The target is N(4)-(Beta-N-acetylglucosaminyl)-L-asparaginase from Clupeocephala.

Target sequence: MAAVGTWSFSRPAVEKMRCMLLAGQNATDVVETVMAEVEDDADTGRYIVGRGGYPNFKGVVECDAAIMEGVPGRFGAVAALRGIAQPCRVARKVMEKSPHSLLVGDGAEAFAQDLGFTSEANDNMLSHHTATAYREFLEKNQPVSGGHDTIGLIALDLSGNITVGGGCSR

Starting minibinder: MSLEDEKPNYVIWIDGRLIEVKNDEVYHLIEGPEKFADEALERLNKEGPVDREKFRRVMTILAEGIKVMEALQ

Predicted complex (target, then binder):
């Protein structure tokens, strides 16, 4: 069993994956669950990926996410996805249920809605901090960056199966 | 250089240990995972039995996962 995270700020995510792996959970469930918690963490401000991420120049939070079972193996990804709090879960559904390995923009959002994911207004995807940063960008032409906007996770389970996941806000 | 240009380090849990692989060491892990594993074991405190072949095999699998993860980003 093993787990990997990018950047030092991923240590809590790696420790969560360790606990789930020790409890006998499979690599794909571990990566999806922990990545979704990272993506949908509006309360701590620890992660700036997904909900509470920095918006683009139009003030919209757009997210990329990917997951791959095996190296090599099947994979699914979404890009420029709007209004979905846990983009990595949509990426897993792309892997499992779509004839395409990558869905982008409106196509990815429609796919998520068809599977019952809640589409949220952009205001709900911004934090107070990142909304303020966007207003300052518009008023003072200052950078909108305040931390790392990407994370990668890997889990290797008891059965020897490996799953790789990635997420970012753009 | 800015933080935006910085390459990631890796936080790794392996064989009951939590280690950090610095960004300038990642190349060595990817290109020679078995040698990297042997050198890592020499530096770790040996507080109990260590299965060297299992540690090498797991590190080799993680190196392949890291290559894939970097290609997806």
């Amino acid at each position: 069993m093993a787990a990997v995270g990018t950047w030092s700020f991923s240590r809590p995510a790696v420790e969560k994956m360790r606990c789930m792996l020790l409890a006998g959970q499979n690599a794909t469930d571990v990566v999806e669950t922990v990545m979704a918690e990272v993506e949908d963490d509006a309360d701590t401000g620890r992660y700036i990926v997904g909900r509470g991420g920095y918006p683009n120049f139009k003030g919209v939070v757009e997210c990329d996410a990917a997951i791959m079972e095996g190296v090599p193996g099947r994979f699914g990804a979404v890009a420029a996805l709007r209004g979905i709090a846990q983009p990595c879960r949509v990426a897993r559904k792309v892997m499992e249920k779509s004839p395409h390995s990558l869905l982008v923009g409106d196509g990815a959002e429609a796919f998520a809605q068809d599977l019952g994911f809640t589409s949220e207004a952009n205001d709900n995807m911004l934090s107070h901090h990142t909304a303020t940063a966007y207003r300052e960008f518009l008023e003072k032409n200052q950078p909108v960056s305040g931390g790392h906007d990407t994370i990668g996770l890997i889990a290797l389970d008891l059965s020897g199966n490996i799953t790789v996941g990635g997420g970012c806000s753009r | 250089m800015s933080l935006e240009d910085e390459k990631p380090n890796y936080v790794i849990w392996i064989d009951g240990r939590l280690i950090e692989v610095k960004n300038d060491e990642v190349y060595h892990l990817i290109e020679g995972p078995e040698k990297f594993a042997d050198e890592a074991l020499e530096r770790l405190n040996k507080e109990g039995p260590v299965d060297r072949e299992k540690f090498r095999r797991v590190m080799t699998i993680l190196a392949e996962g890291i290559k894939v993860m970097e290609a997806l980003q």

All structures and mutation effects described here are computed predictions, not measurements.

## Round 1: V11A/E64L

The starting design is the first template. Its Val11, in strand 1, pairs with the backbone of target Gly5 and rests against Arg11 and Val14, while its Glu64, in helix 3, grazes target Val71. With V11A/E64L, computed binding drops sharply.

Ala11 keeps the backbone bond and target Val14 but loses Arg11, and Leu64 finds no lasting partner. Alanine may be too small to fill the space beside the target helix, though the two mutations are not separated.

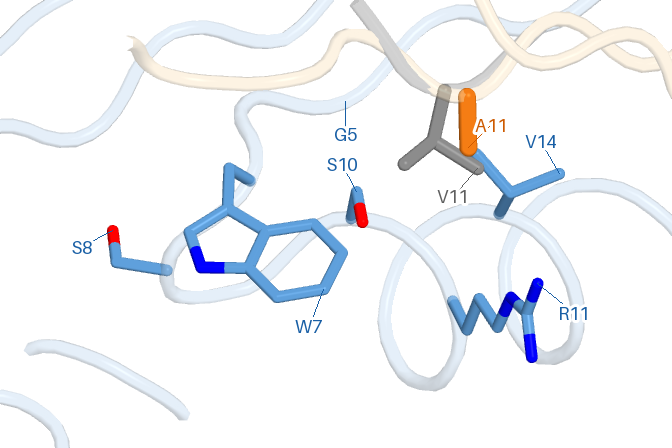
V11A, with the old side chain in gray, the new one in orange, and target residues including Gly5, Arg11 and Val14 in blue. Here and below, any dashes link polar atoms that lie close in one sampled model; only those that persist from model to model count as bonds in the text.

## Round 2: E4R/L72M

Binder loop residue Glu4 has no stable contact, and Leu72, at the end of helix 3, only brushes target Ala66 and Val164. E4R/L72M ranks higher and becomes the template.

Met72 settles against target Ala66, Phe75 and Val164, whereas Arg4 just reaches target Asp149. The longer, flexible methionine plausibly fits a hydrophobic patch that leucine only skims, although the arginine could contribute.

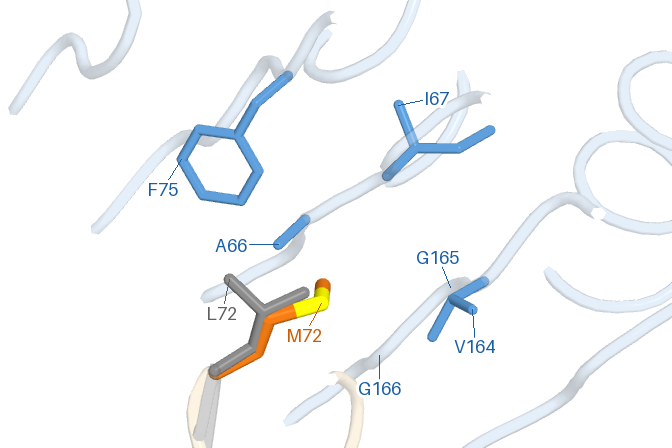
L72M beside target Ala66, Phe75 and Val164.

## Round 3: E6S/P8A

In the binder's N-terminal loop, Glu6 lightly touches target Trp7, and Pro8 lies against target Thr6 and Trp7. E6S/P8A is predicted to be harmless but brings no gain, so the template stays.

Ser6 loses touch with the target, and Ala8 retains only a glancing contact with Trp7. This bit of loop packing appears dispensable.

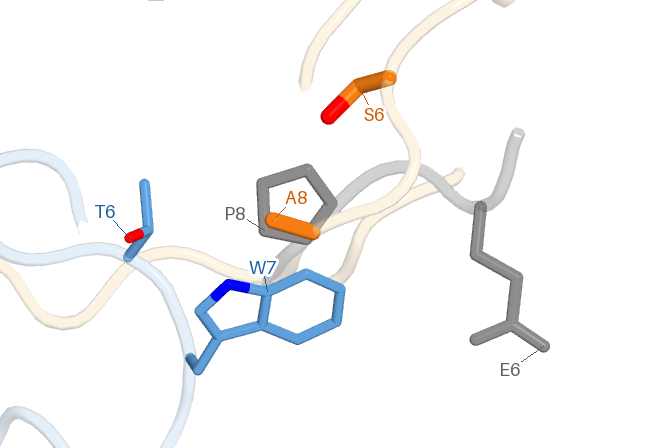
E6S/P8A next to target Thr6 and Trp7.

## Round 4: P8I/L62N

P8I/L62N replaces the same proline along with Leu62, which reaches from helix 3 to target Ala2 and Val4. The modelled interface deteriorates badly.

The binder shifts its pose, with Ile8 holding only target Trp7 and Asn62 moving to target Ile154. Since the proline could be spared in round 3, the likelier cost is a polar amide placed against a hydrophobic sheet.

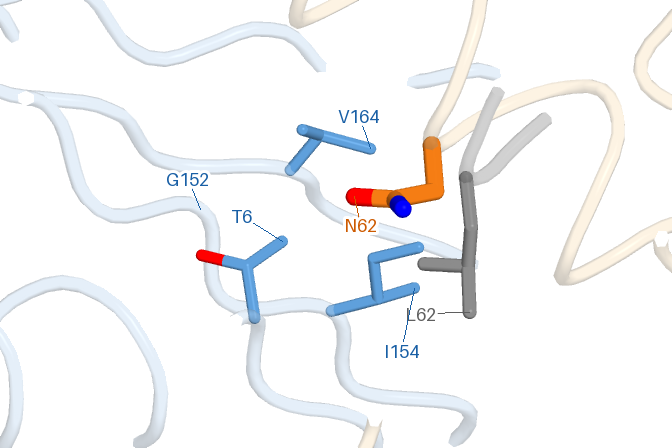
L62N near target Thr6, Ile154 and Val164, with the old binder laid onto the new pose.

## Round 5: E6N/V11A

E6N/V11A revisits binder Glu6, at the edge of target Trp7, and binder Val11, which covers target Arg11 and Val14. The pair underperforms the template in silico.

Asn6 skims the target as glutamate did, but Ala11 is left with just its backbone bond, and binder Asn9 and Glu20 lose hydrogen bonds to target Ser8. Two setbacks sharing V11A suggest that the valine side chain helps seat this region.

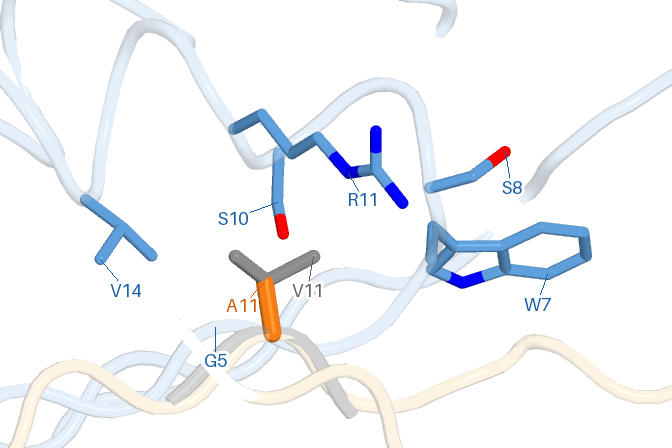
V11A among target Gly5, Ser8, Arg11 and Val14.

## Round 6: Y10F/I66L

Binder Tyr10, in strand 1, lies over target Val4 and Thr6, and binder Ile66 meets the same valine from helix 3. Y10F/I66L ranks far lower.

Both positions let go of target Val4: Phe10 keeps only Thr6, and Leu66 turns to target Ile154. Even conservative changes may disturb how strand and helix jointly cover the sheet, but the missing hydroxyl and the altered branching cannot be judged separately.

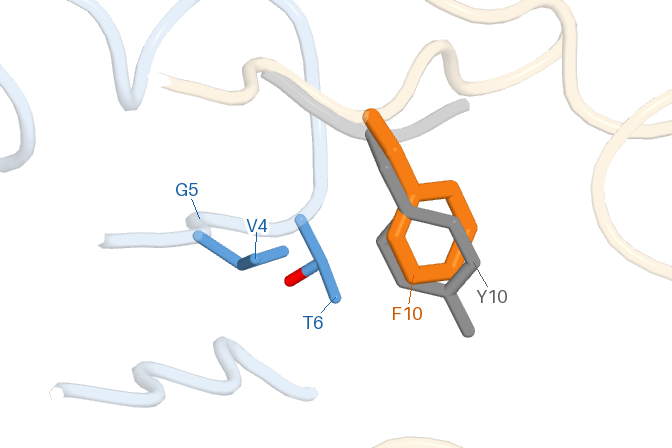
Y10F over target Val4, Gly5 and Thr6.

## Round 7: S2N/L62F

Ser2, near the binder's N-terminus, hydrogen-bonds to target Asp149, while binder Leu62 sits on target Ala2 and Val4. S2N/L62F is predicted to be very harmful.

Asn2 loses the hydrogen bond. Phe62 adds target Ala3 and Ile154, yet binder Trp13 and Ile61 lose their packing on target Ala3 and Leu156, respectively. The ring may win its contacts by crowding its neighbours.

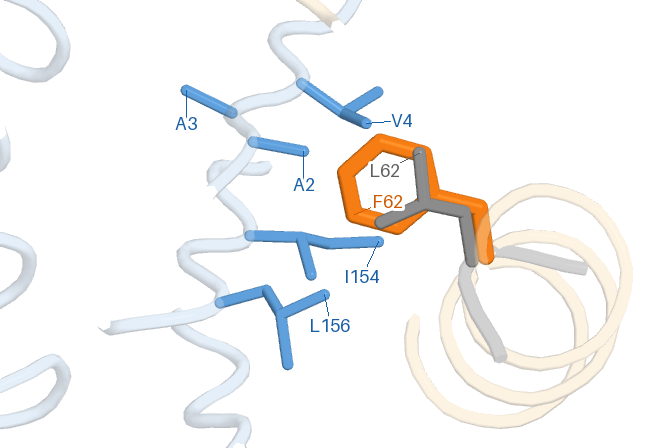
L62F against target Ala2, Ala3, Val4 and Ile154.

## Round 8: G65I/V68K

On helix 3, Gly65 sits just within reach of target Val71, Ile154, Ile162 and Val164, and binder Val68 leans on target Met68 and Val71. Computed binding goes down with G65I/V68K.

Ile65 engages target Ile154 and Ile162, but Lys68 has no steady partner, and binder Ile61 and Met69 shed contacts. Bulk at 65 may prop the helix away, and a charge at 68 probably suits this nonpolar surface poorly.

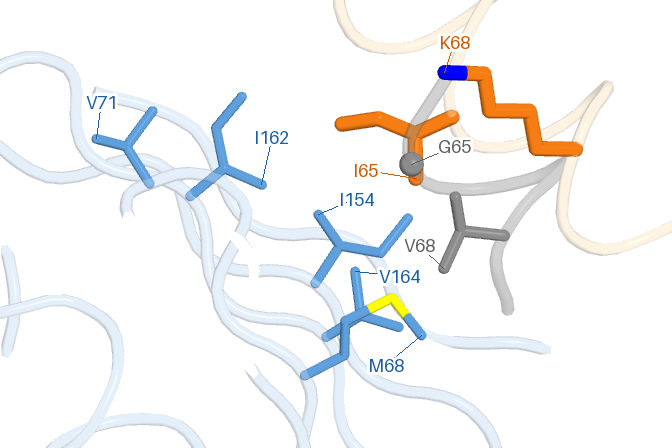
G65I/V68K facing target Met68, Val71, Ile154 and Ile162.

## Round 9: M1Y/W13I

Binder Met1 skims target Pro143 through Gly146. Binder Trp13 pairs with the backbone of target Ala3 and spreads across target Met1 through Ala3, Arg18, Leu21 and Leu22. M1Y/W13I ranks lower.

Tyr1 makes no lasting contact. Ile13 keeps the backbone bond but packs only against target Val14, Glu15 and Arg18. The broad indole seems better at bridging the target's strand and helix, and new hydrogen bonds from binder Asp15 to target Met1 apparently do not compensate.

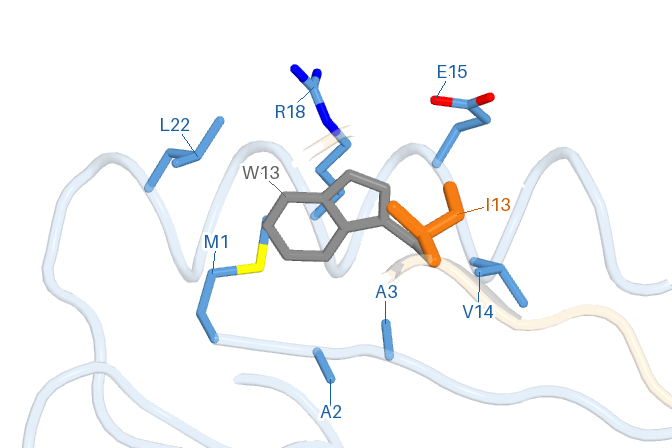
W13I with target Ala3, Val14, Glu15, Arg18 and Leu22.

## Round 10: M1D/I66V

M1D/I66V alters the binder's loosely held first residue, near target Ser145, and shortens Ile66, which rests on target Val4. The modelled interface deteriorates.

Asp1 grazes target Ser145 and Gly146, and Val66 only brushes target Ile154. Binder Tyr10 also slips off target Val4. As in round 6, uncovering that valine from both positions may be the cost.

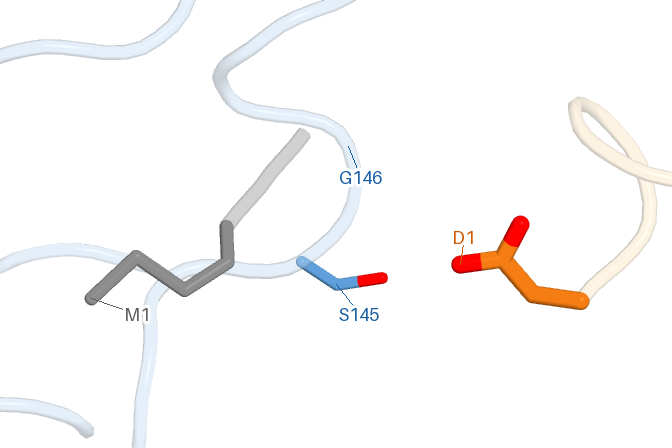
M1D near target Ser145 and Gly146, with the old binder superimposed on the new pose.

## Round 11: V58W/M72Y

Along helix 3, Val58 touches target Leu156, and Met72 occupies the target patch of Ala66, Phe75 and Val164. In silico, V58W/M72Y underperforms.

Trp58 keeps target Leu156 and adds target Met1, but Tyr72 has no stable contact. A rigid, hydroxyl-bearing ring probably cannot follow methionine into the patch, although bulk at 58 may also hurt.

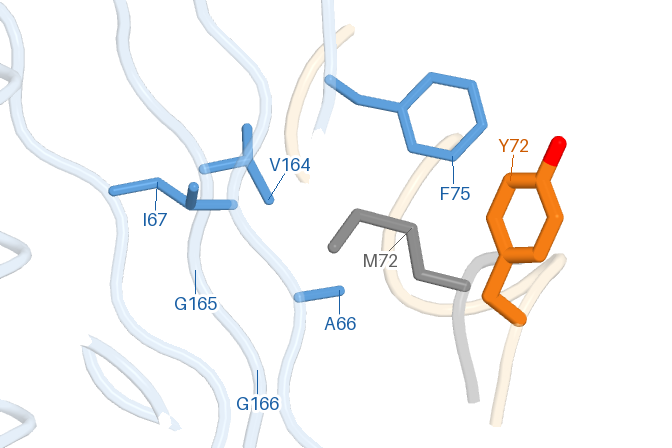
M72Y by target Ala66, Phe75 and Val164.

## Round 12: G65V/M69L

Binder Gly65 lies close over the target sheet, and Met69, a helical turn away, contacts target Thr6, Gly152, Leu153, Ile154 and Val164. G65V/M69L sends computed binding steeply down.

Val65 meets target Ile154 and Ile162, while Leu69 holds only Ile154. Binder Ile61 and Val68 lose packing too. The resemblance to round 8 suggests that a branched side chain at 65 wedges the helix off the sheet, so leucine need not be at fault.

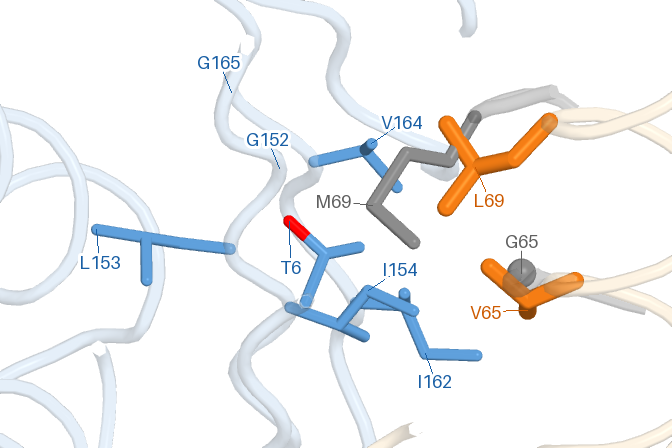
G65V/M69L over target Thr6, Gly152, Ile154, Ile162 and Val164.

## Round 13: N9L/V58F

Just before strand 1, binder Asn9 lies against target Trp7, pairs with its backbone and hydrogen-bonds to target Ser8. Binder Val58 rests on target Leu156. N9L/V58F ranks far below the template.

Leu9 keeps the backbone pairing but cannot replace the bonds to target Ser8. Phe58 still touches target Leu156, while binder Trp13 loses packing on target Ala3, as it did with Trp58. A greasy residue at a polar site, an oversized one at 58, or both could be responsible.

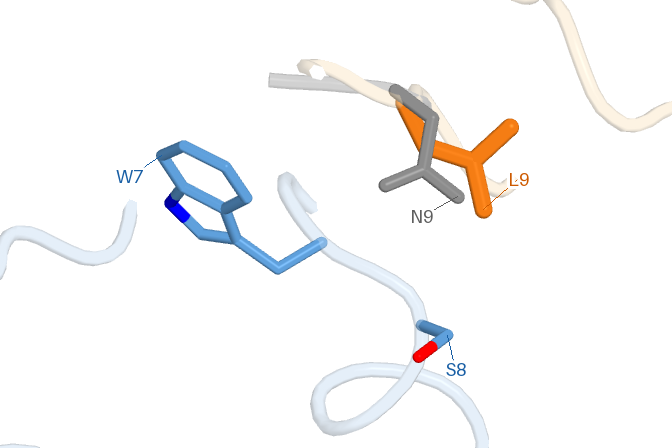
N9L alongside target Trp7 and Ser8.

## Round 14: R4E/N9D

R4E/N9D reverts binder Arg4, in faint contact with target Asp149, and puts a charge at Asn9, the partner of target Trp7 and Ser8. Computed binding is essentially unchanged, and the template is kept.

Glu4 is disengaged, and Asp9 retains only the backbone bond to target Trp7. The hydrogen bonds to target Ser8 thus look optional. So does the arginine, which points to Met72 for the gain in round 2.

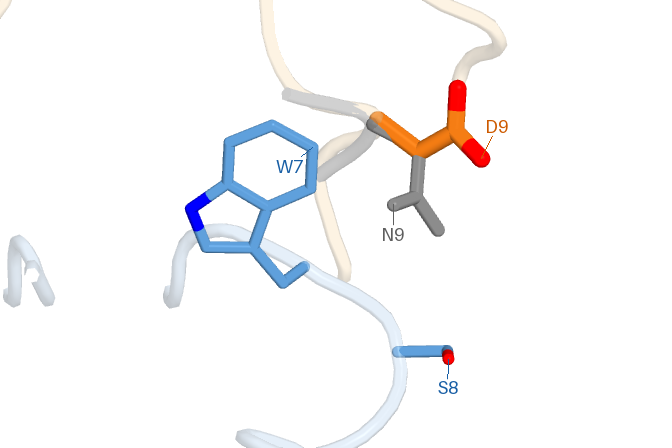
N9D alongside target Trp7 and Ser8.

## Round 15: L62I/I66Q

Binder Leu62 and Ile66 both touch target Val4, with the leucine also reaching Ala2. L62I/I66Q ranks about level with the template and is not carried forward.

Ile62 stays on target Val4, while Gln66 leaves the interface. Target Leu156 trades binder Val58 and Ile61 for Lys54, and binder Arg57 bonds to the backbone of target Gly160. Position 62 seems to accept a similar-sized aliphatic residue, and the new contacts may offset the loss at 66.

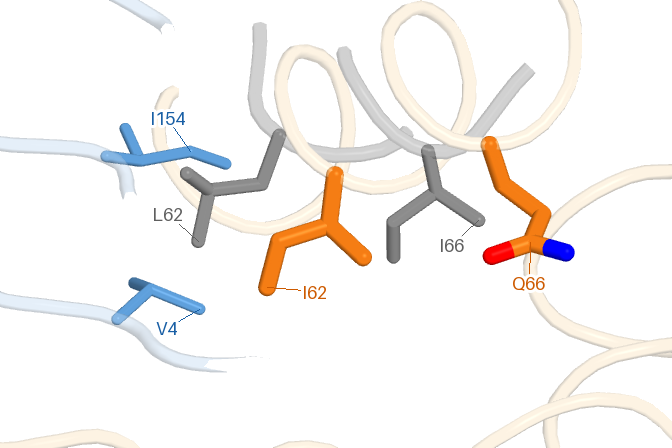
L62I/I66Q near target Val4 and Ile154, with the old binder overlaid on the new pose.

## Round 16: K7F/V11H

Binder loop residue Lys7 grazes target Trp7, and binder Val11 nestles against target Arg11 and Val14. Under K7F/V11H, the modelled interface deteriorates severely.

Phe7 remains peripheral. His11 keeps the bond to target Gly5, adds one to the Trp7 backbone and touches Ser8, but abandons both of valine's packing partners. A polar ring is probably a poor substitute for compact hydrophobic packing here.

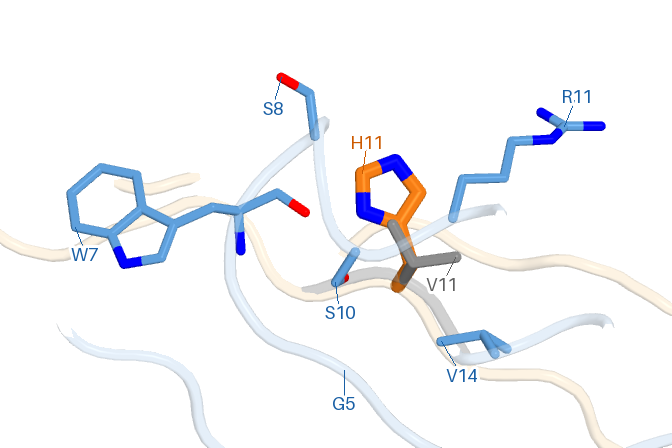
V11H among target Gly5, Trp7, Ser8, Arg11 and Val14.

## Round 17: V58T/M69L

V58T/M69L changes binder Val58, on target Leu156, and binder Met69, on target Thr6, Gly152 through Ile154, and Val164. It outperforms the template in silico and replaces it.

Thr58 only skims target Ala2 and Leu156. Leu69 sits on target Gly152, Ile154 and Val164, and binder Val68 gains Val164 as well. With Gly65 intact, leucine may seat the helix neatly, which further implicates G65V in round 12. The contacts alone do not explain the gain, and neither mutation can take sole credit.

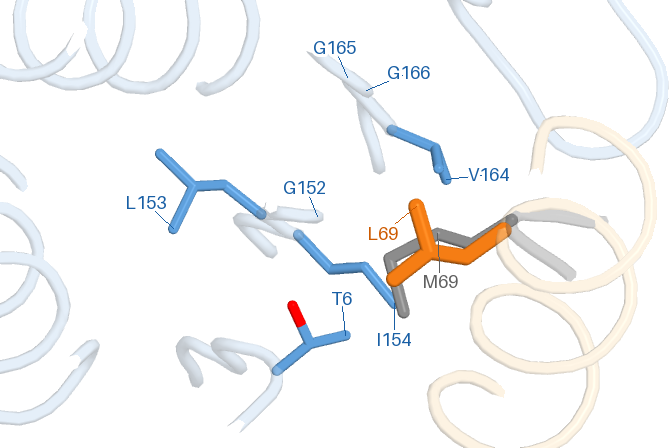
M69L over target Thr6, Gly152, Ile154 and Val164.

## The resulting design

The best design overall is that of round 17, which carries E4R/V58T/M69L/L72M and ranks higher than the start.

Final sequence: MSLRDEKPNYVIWIDGRLIEVKNDEVYHLIEGPEKFADEALERLNKEGPVDREKFRRTMTILAEGIKVLEAMQ

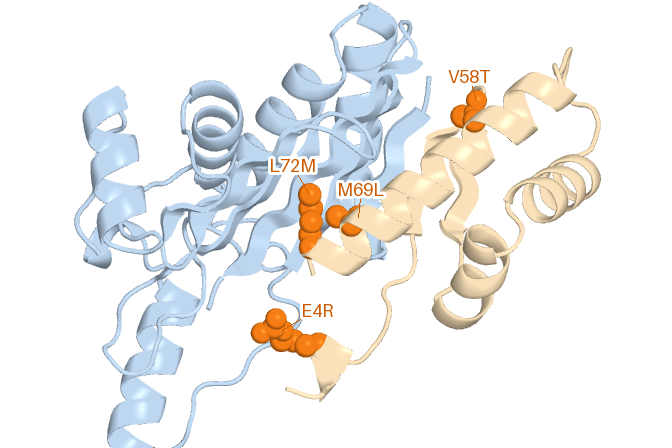
The final complex, with the target in pale blue, the binder in pale orange and side chains that differ from the start as orange spheres.

## What the target wants

The predictions favor a binder that pairs its backbone, at positions 9, 11 and 13, with target Trp7, Gly5 and Ala3. Along that stretch they prefer Tyr10 over target Val4, a compact hydrophobic Val11 against the target helix, and a broad Trp13 spanning strand and helix. Position 9 accepts asparagine or aspartate, and the preceding loop looks comparatively forgiving.

They also favor helix 3 lying close on the hydrophobic sheet, with leucine or isoleucine at 62, glycine at 65, valine at 68, leucine or methionine at 69, and flexible methionine at 72. Position 58 fares best with something small, such as threonine or valine.

Because the mutations come in pairs, individual liabilities remain inferences. Designs rank lower when they carry aromatic rings at binder positions 58, 62 or 72, branched side chains at 65, asparagine at 62, lysine at 68, leucine at 9, or any tested replacement of Tyr10, Val11 or Trp13.